The starting design is a 92-residue minibinder modelled against glycine cleavage system protein H from Paraconexibacter. Every structure and binding outcome here comes from computation, and none has been measured.

Target: MRGTYIEVDGFTLDPGLLYDPQTHMWVEPRDGGIVRVGFDPLGRETSGDIVSLSFVPVGTVVDRGGSFGDVEAAKLVGPLLSPVAGTVRAHSADALADPGMVNHDPLGAWLVELEPDPGTPPADGLLTGDALPEWFSAEVARFRAKGMIAE

Starting design: MSFREELREVLVEIAEHYERGLTASPRYRELLRRLRRLLREAERNPELLEELKEVAEEIQEIEFPEIKIEIVVERRGGEPRVFFFFRLRRRR

The binder's second strand runs alongside the target, with Phe84 and Phe86 making backbone hydrogen bonds to target Val77 and Lys75. Binder Phe83 and Phe85 rest against target Leu76. From the binder's second helix, Leu32, Leu35, Arg36 and Leu39 surround target Val77, while Arg40 forms a salt bridge with target Asp70. Each round mutates the baseline, the best design so far, which at first is this one.

Relative to the baseline, is the Leu32Gln, Phe83Tyr, Phe84Tyr variant a tighter or a looser binder?

Prediction: Much looser. Binder Leu32 originally contacts target Glu72, Ala73 and Val77, while the two phenylalanines belong to the pairing strand. All three replacements add polar groups, which may be costly to bury. The variant has no reliable modelled placement, so its contacts cannot identify a cause.

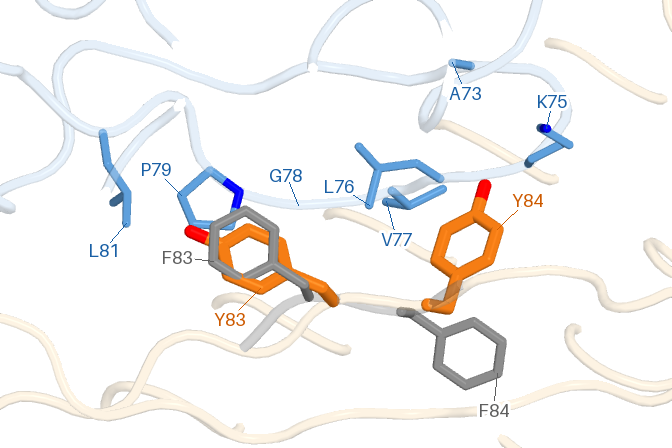
Phe83Tyr and Phe84Tyr, overlaid on the earlier pose near target Leu76, Val77 and Pro79, with old side chains gray, new ones orange and target residues blue. Only one of the repeated predictions is pictured each time, with dashes for its possible hydrogen bonds; the text follows the consensus of the predictions, so the two can differ.

Should I expect Leu32Ile, Arg36Gln and Arg91Asn to boost binding?

Prediction: No, expect a steep decline. On the binder's second helix, Ile32 loses target Ala73, and Gln36 contacts target Glu72 in place of Asp70. Loop position 91 has no lasting contact either way. A changed fit and a lost positive charge beside acidic residues could both contribute.

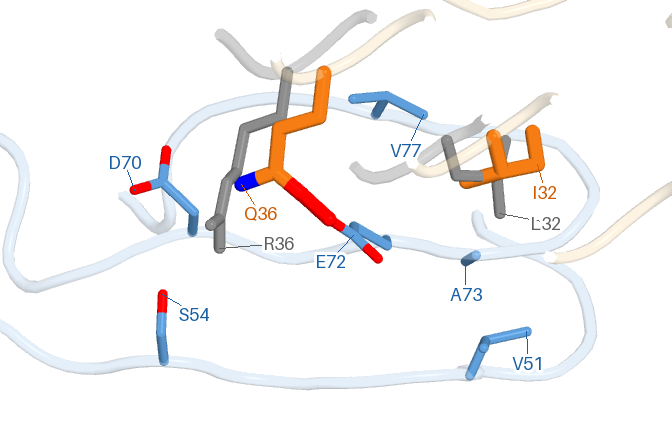
Arg36Gln and Leu32Ile with target Asp70, Glu72, Ala73 and Val77.

Consider Glu74Asn, Arg81Gln and Val82Ile. Do they raise, lower or preserve binding?

Prediction: They raise it. Binder Gln81 trades arginine's contacts with target Ser67, Pro79 and Leu81 for a hydrogen bond to the Gly65 backbone. Binder Asn74 eases away from target Leu81, and position 82 stays peripheral. Binder Arg76 leaves target Gln22 for a salt bridge with Asp63 and a hydrogen bond to the Arg64 backbone. This polar network may help, though no single mutation can be credited. All three enter the baseline.

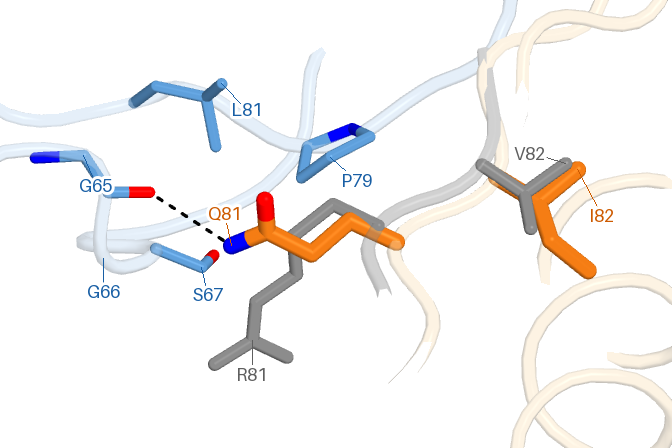
Arg81Gln and Val82Ile with target Gly65, Ser67, Pro79 and Leu81.

Where do Arg33Glu, Arg76Gln and Leu88Phe together belong: stronger binder, weaker binder or no change?

Prediction: Weaker binder. Binder Glu33 puts a negative charge near target Glu72, and Gln76, on the first strand, gives up arginine's links to target Asp63, Arg64 and Gly65. Binder position 88 stays without a steady partner. Repulsion and the lost salt bridge are both plausible causes.

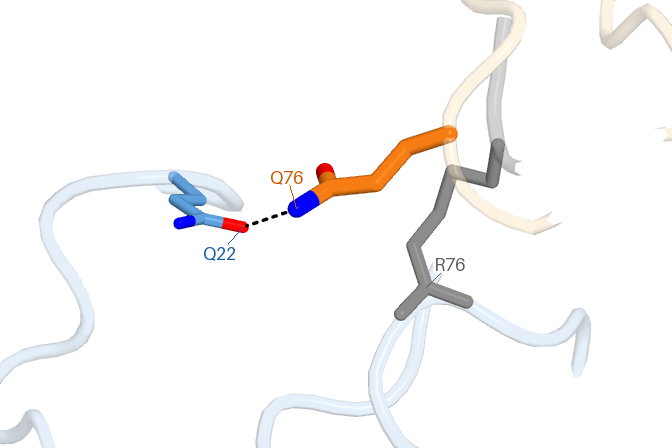
Arg76Gln near target Gln22, with the old binder overlaid on the new pose.

Does Ile82Met make a tighter or a looser binder than the baseline?

Prediction: Much looser. Both side chains only graze target Val77, Gly78 and Pro79, and binder Arg36 even gains a hydrogen bond to target Ser54, so the contacts do not explain the drop. Perhaps a beta-branched residue such as valine or isoleucine supports the binder's strand better than flexible methionine.

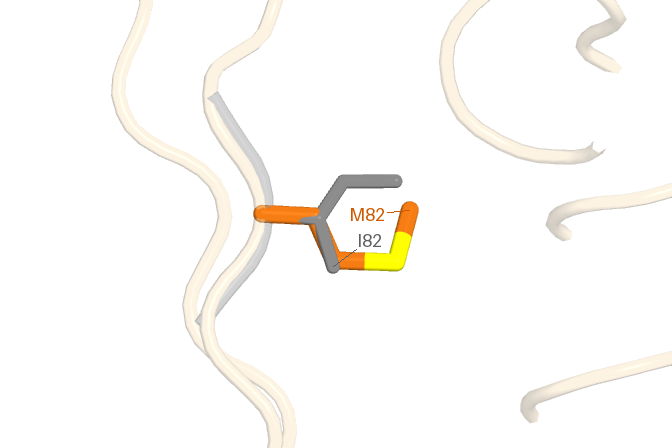
Ile82Met, with no target residue close enough to draw.

Should I expect a boost from Tyr18Gln, Arg36Val and Phe85Leu?

Prediction: No, expect a large decline. On the binder's first helix, Gln18 swaps tyrosine's contact with target Lys75 for a hydrogen bond to the Ala74 backbone. Binder Val36 still touches target Glu72 but loses arginine's salt bridge there and its reach to Asp70 and Val77. Binder Leu85 keeps target Leu76 but loses Met148. Three smaller side chains probably leave the interface underfilled.

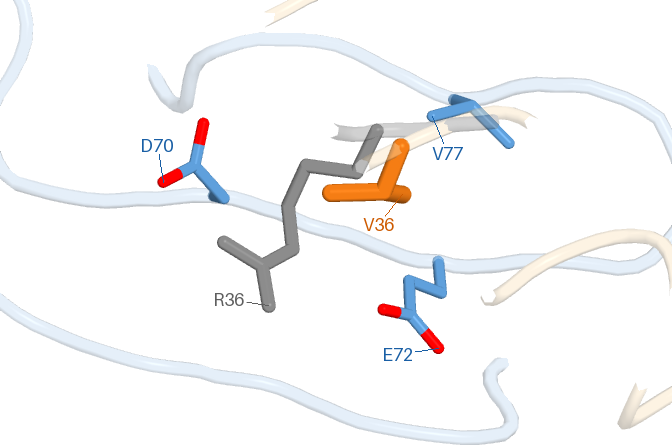
Arg36Val with target Asp70, Glu72 and Val77.

Consider Arg33Ala. Does it raise, lower or preserve binding?

Prediction: It roughly preserves it. In the baseline, this helix residue only brushes target Glu72, and alanine does the same. The binder's positive charge here appears dispensable, although that does not make round 4's negative charge harmless. The baseline keeps arginine.

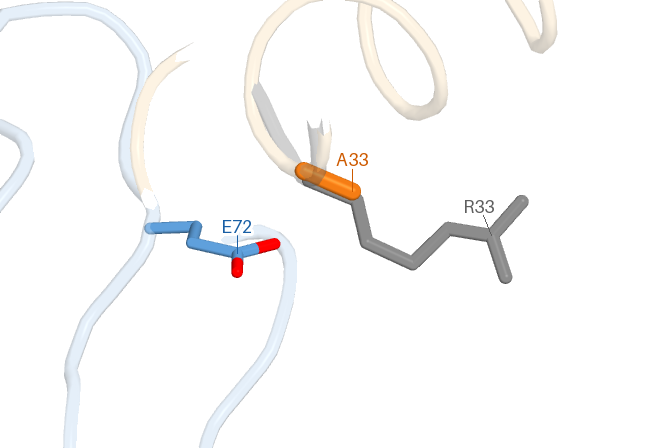
Arg33Ala beside target Glu72.

Sort the Arg40Lys, Phe85Tyr, Arg87Ser variant: stronger binder, weaker binder or no change?

Prediction: Essentially no change. Binder Lys40 maintains the salt bridge with target Asp70, and Tyr85 retains the ring's contacts with target Leu76 and Met148. Binder Ser87 drops arginine's hydrogen bonds to the backbone of target Lys146 and Gly147, suggesting these contribute little. None of the three is kept.

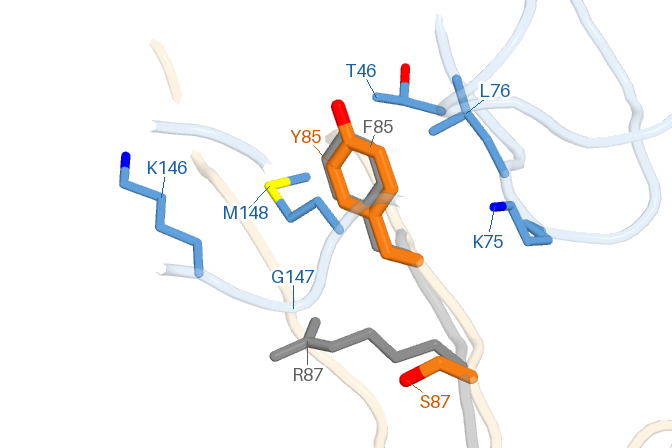
Phe85Tyr and Arg87Ser with target Leu76, Lys146, Gly147 and Met148.

Is the Phe83Tyr, Phe86Trp, Arg90Lys variant tighter or looser than the baseline?

Prediction: Neither; affinity is about level. Binder Tyr83 keeps its hydrophobic neighbours and adds a hydrogen bond to the target Pro79 backbone. Binder Trp86 spreads across target Ala74 through Val77, while loop position 90 stays unengaged. Binder Arg76 and Gln81 lose their polar links, possibly cancelling those gains. The baseline stands.

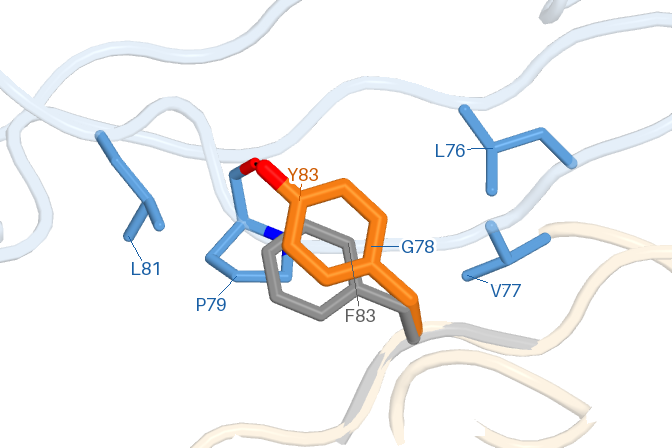
Phe83Tyr with target Leu76, Pro79 and Leu81.

Should I expect Gln81Ser to boost binding?

Prediction: No, expect a decline. This shorter side chain on the binder's second strand touches target Pro79 and loses the hydrogen bond to Gly65. Binder Arg76 also releases target Asp63 and Arg64. Serine may offer too little reach, though round 9 loses the same bonds with no net predicted cost.

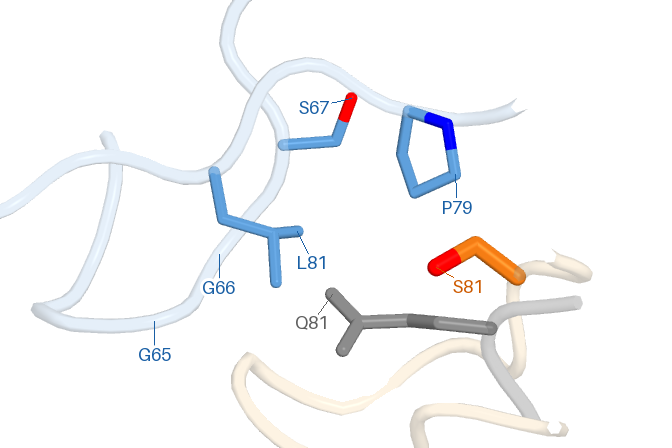
Gln81Ser with target Gly65, Pro79 and Leu81.

Consider Arg29Trp, Phe85Tyr and Leu88Phe. Do they raise, lower or preserve binding?

Prediction: They lower it. Binder Trp29 meets target Val51 as arginine does, Tyr85 holds target Leu76 and Met148, and Phe88 finds no regular partner. Binder Arg76 loses target Asp63 and Gly65. Leu88Phe also appears in round 4's predicted decline, but it is never tested alone, and the contacts leave the cause unclear.

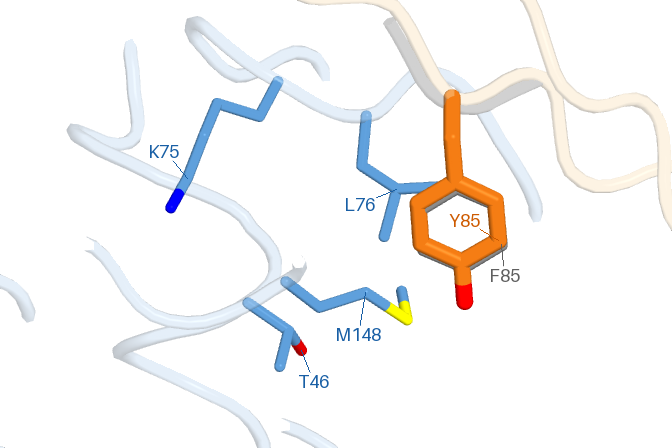
Phe85Tyr with target Leu76 and Met148.

Which bin fits Phe86His: stronger binder, weaker binder or no change?

Prediction: About no change. The binder shifts, and His86 loses the backbone pairing and side-chain contact with target Lys75, only skimming Gly147. Binder Arg76 loses its partners too. New contacts may compensate, including binder Tyr28 against target Ala74 and a salt bridge from binder Glu70 to target Lys146. The baseline keeps phenylalanine.

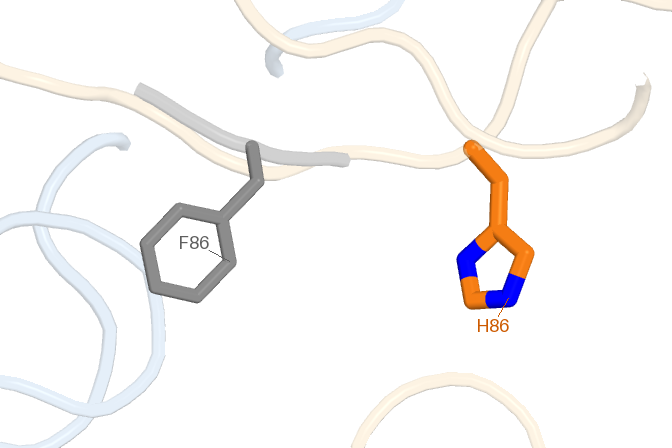
Phe86His, with the old binder overlaid on the new pose and no target residue close enough to draw.

Relative to the baseline, is Arg90Lys a tighter or a looser binder?

Prediction: Neither; affinity roughly matches. The mutation conserves a positive charge in the binder's terminal loop, where neither residue stays in contact with the target. It is not carried forward.

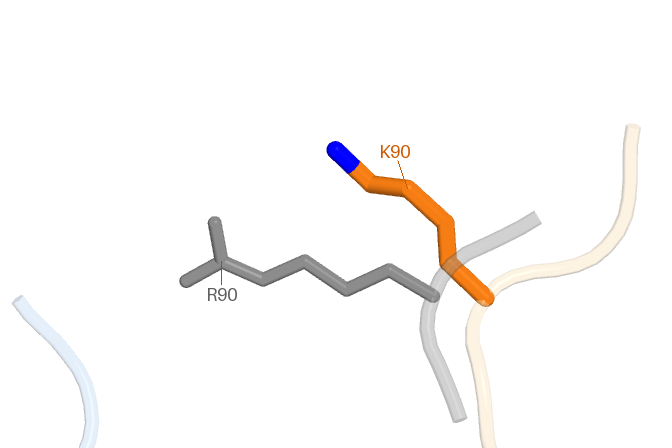
Arg90Lys, with the old binder overlaid on the new pose and no target residue close enough to draw.

Is Leu32His likely to boost binding?

Prediction: No, expect a sharp decline. In the baseline, binder Leu32 nestles among target Val51, Glu72, Ala73 and Val77, whereas histidine retains only Glu72. One helical turn away, binder Tyr28 loses its hydrogen bond to the target Ala74 backbone. A flat, polar ring seems poorly suited to this largely hydrophobic patch, and this time the mutation acts alone.

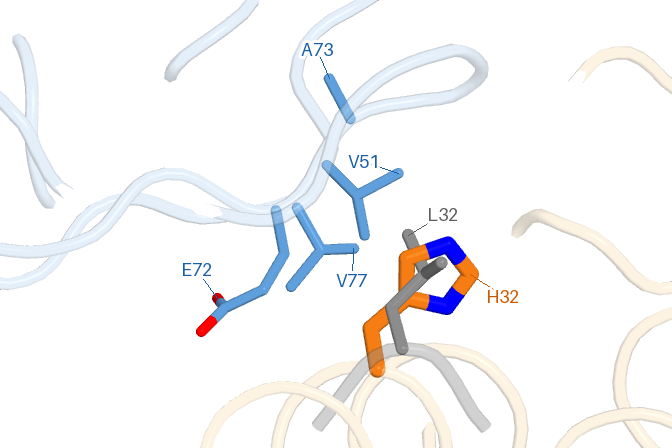
Leu32His with target Val51, Glu72, Ala73 and Val77.

Consider Phe86Ile. Does it raise, lower or preserve binding?

Prediction: It raises it. Binder Ile86 keeps both the backbone hydrogen bond and the side-chain contact with target Lys75. Binder Tyr28 and Phe84 settle against target Ala74 and Val77 respectively, while binder Phe83 loses target Leu76 and Phe85 loses Met148. Isoleucine favours strand geometry, and its smaller size may let its neighbours sit closer. It joins the baseline.

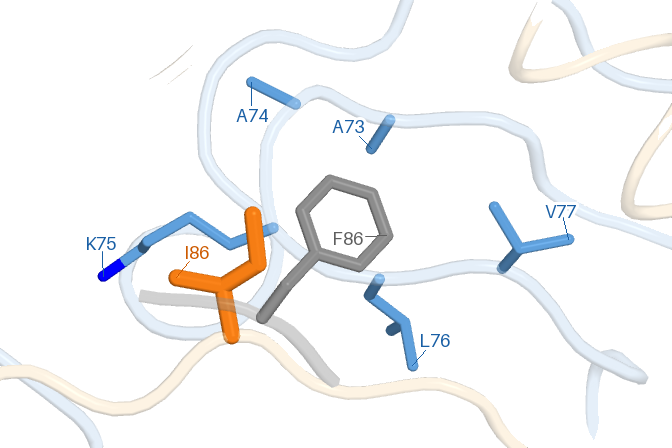
Phe86Ile with target Ala74, Lys75, Leu76 and Val77.

Sort Gln81His into one of three bins: stronger binder, weaker binder or no change.

Prediction: Essentially no change. Binder His81 exchanges the hydrogen bond to target Gly65 for contact with Ser67, Pro79 and Leu81, and binder Arg76 gains a hydrogen bond to target Gln22. The ring apparently covers enough surface to replace glutamine's bond, which serine may be too small to do. Glutamine stays.

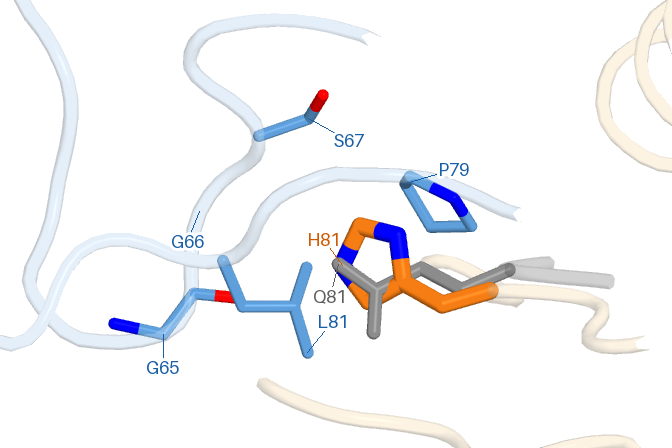
Gln81His with target Gly65, Ser67, Pro79 and Leu81.

Do Leu32Arg, Phe83Met and Ile86Arg give a tighter or a looser binder than the baseline?

Prediction: Much looser. The pose moves, and binder Arg32 hydrogen-bonds to the backbone of target Val71, Ala73 and Leu76. Binder Met83 leaves target Pro79 and Leu81 for Thr46 and Leu76, while binder Arg86 loses the pairing with target Lys75. New salt bridges form elsewhere, but they probably cannot repay the disturbed hydrophobic fit and the cost of burying charge.

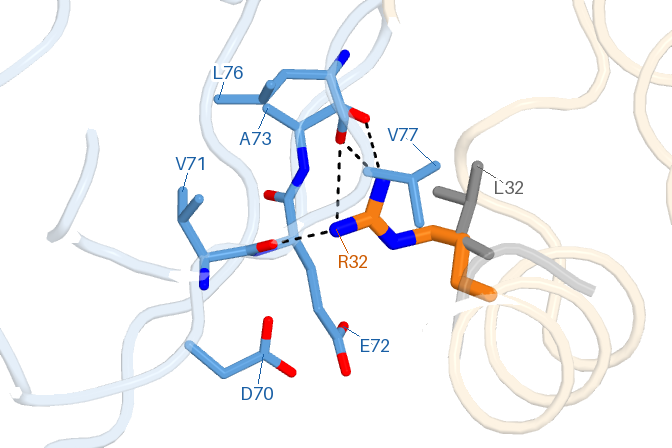
Leu32Arg with target Val71, Glu72, Ala73, Leu76 and Val77, with the old binder overlaid on the new pose.

The best design overall carries Glu74Asn, Arg81Gln and Val82Ile from round 3 and Phe86Ile from round 15. It is predicted to bind far better than the starting design, with a confidently modelled interface.

Final design: MSFREELREVLVEIAEHYERGLTASPRYRELLRRLRRLLREAERNPELLEELKEVAEEIQEIEFPEIKIEIVVNRRGGEPQIFFFIRLRRRR

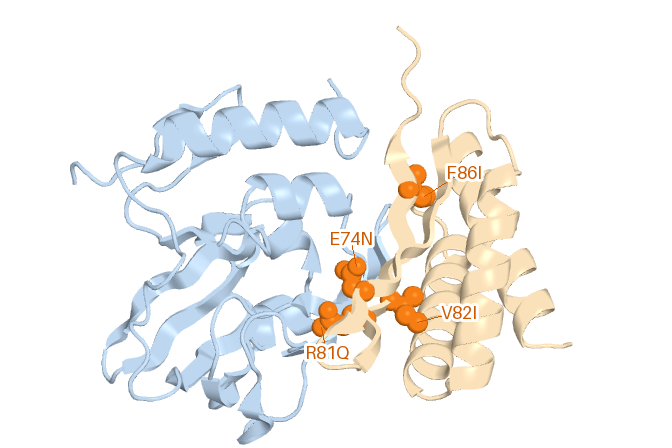
The final complex, with the target pale blue, the binder pale orange and side chains that differ from the start as orange spheres.

What does this target want from a binder?

The predictions favour a strand paired with the backbone of target Lys75 and Val77, beside a helix that covers Val77 with leucines at binder positions 32, 35 and 39. Leu32 has the clearest support: histidine alone causes a large predicted loss, as do the combinations containing glutamine, isoleucine or arginine there. Along the binder strand, the predictions favour beta-branched residues at 82 and 86, with aromatic rings at 83 and 85 facing target Pro79, Leu81 and Leu76.

Around that core, the favoured designs place positive charges at binder positions 36 and 40, toward target Asp70 and Glu72, although Arg36 is only ever replaced alongside other residues. Near target Gly65 they carry binder Arg76, with glutamine or histidine at 81. Binder positions 33, 87 and 90 look more forgiving. The predictions argue against polar residues at binder position 32, methionine at 82 and serine at 81, and more tentatively against a negative charge facing target Glu72.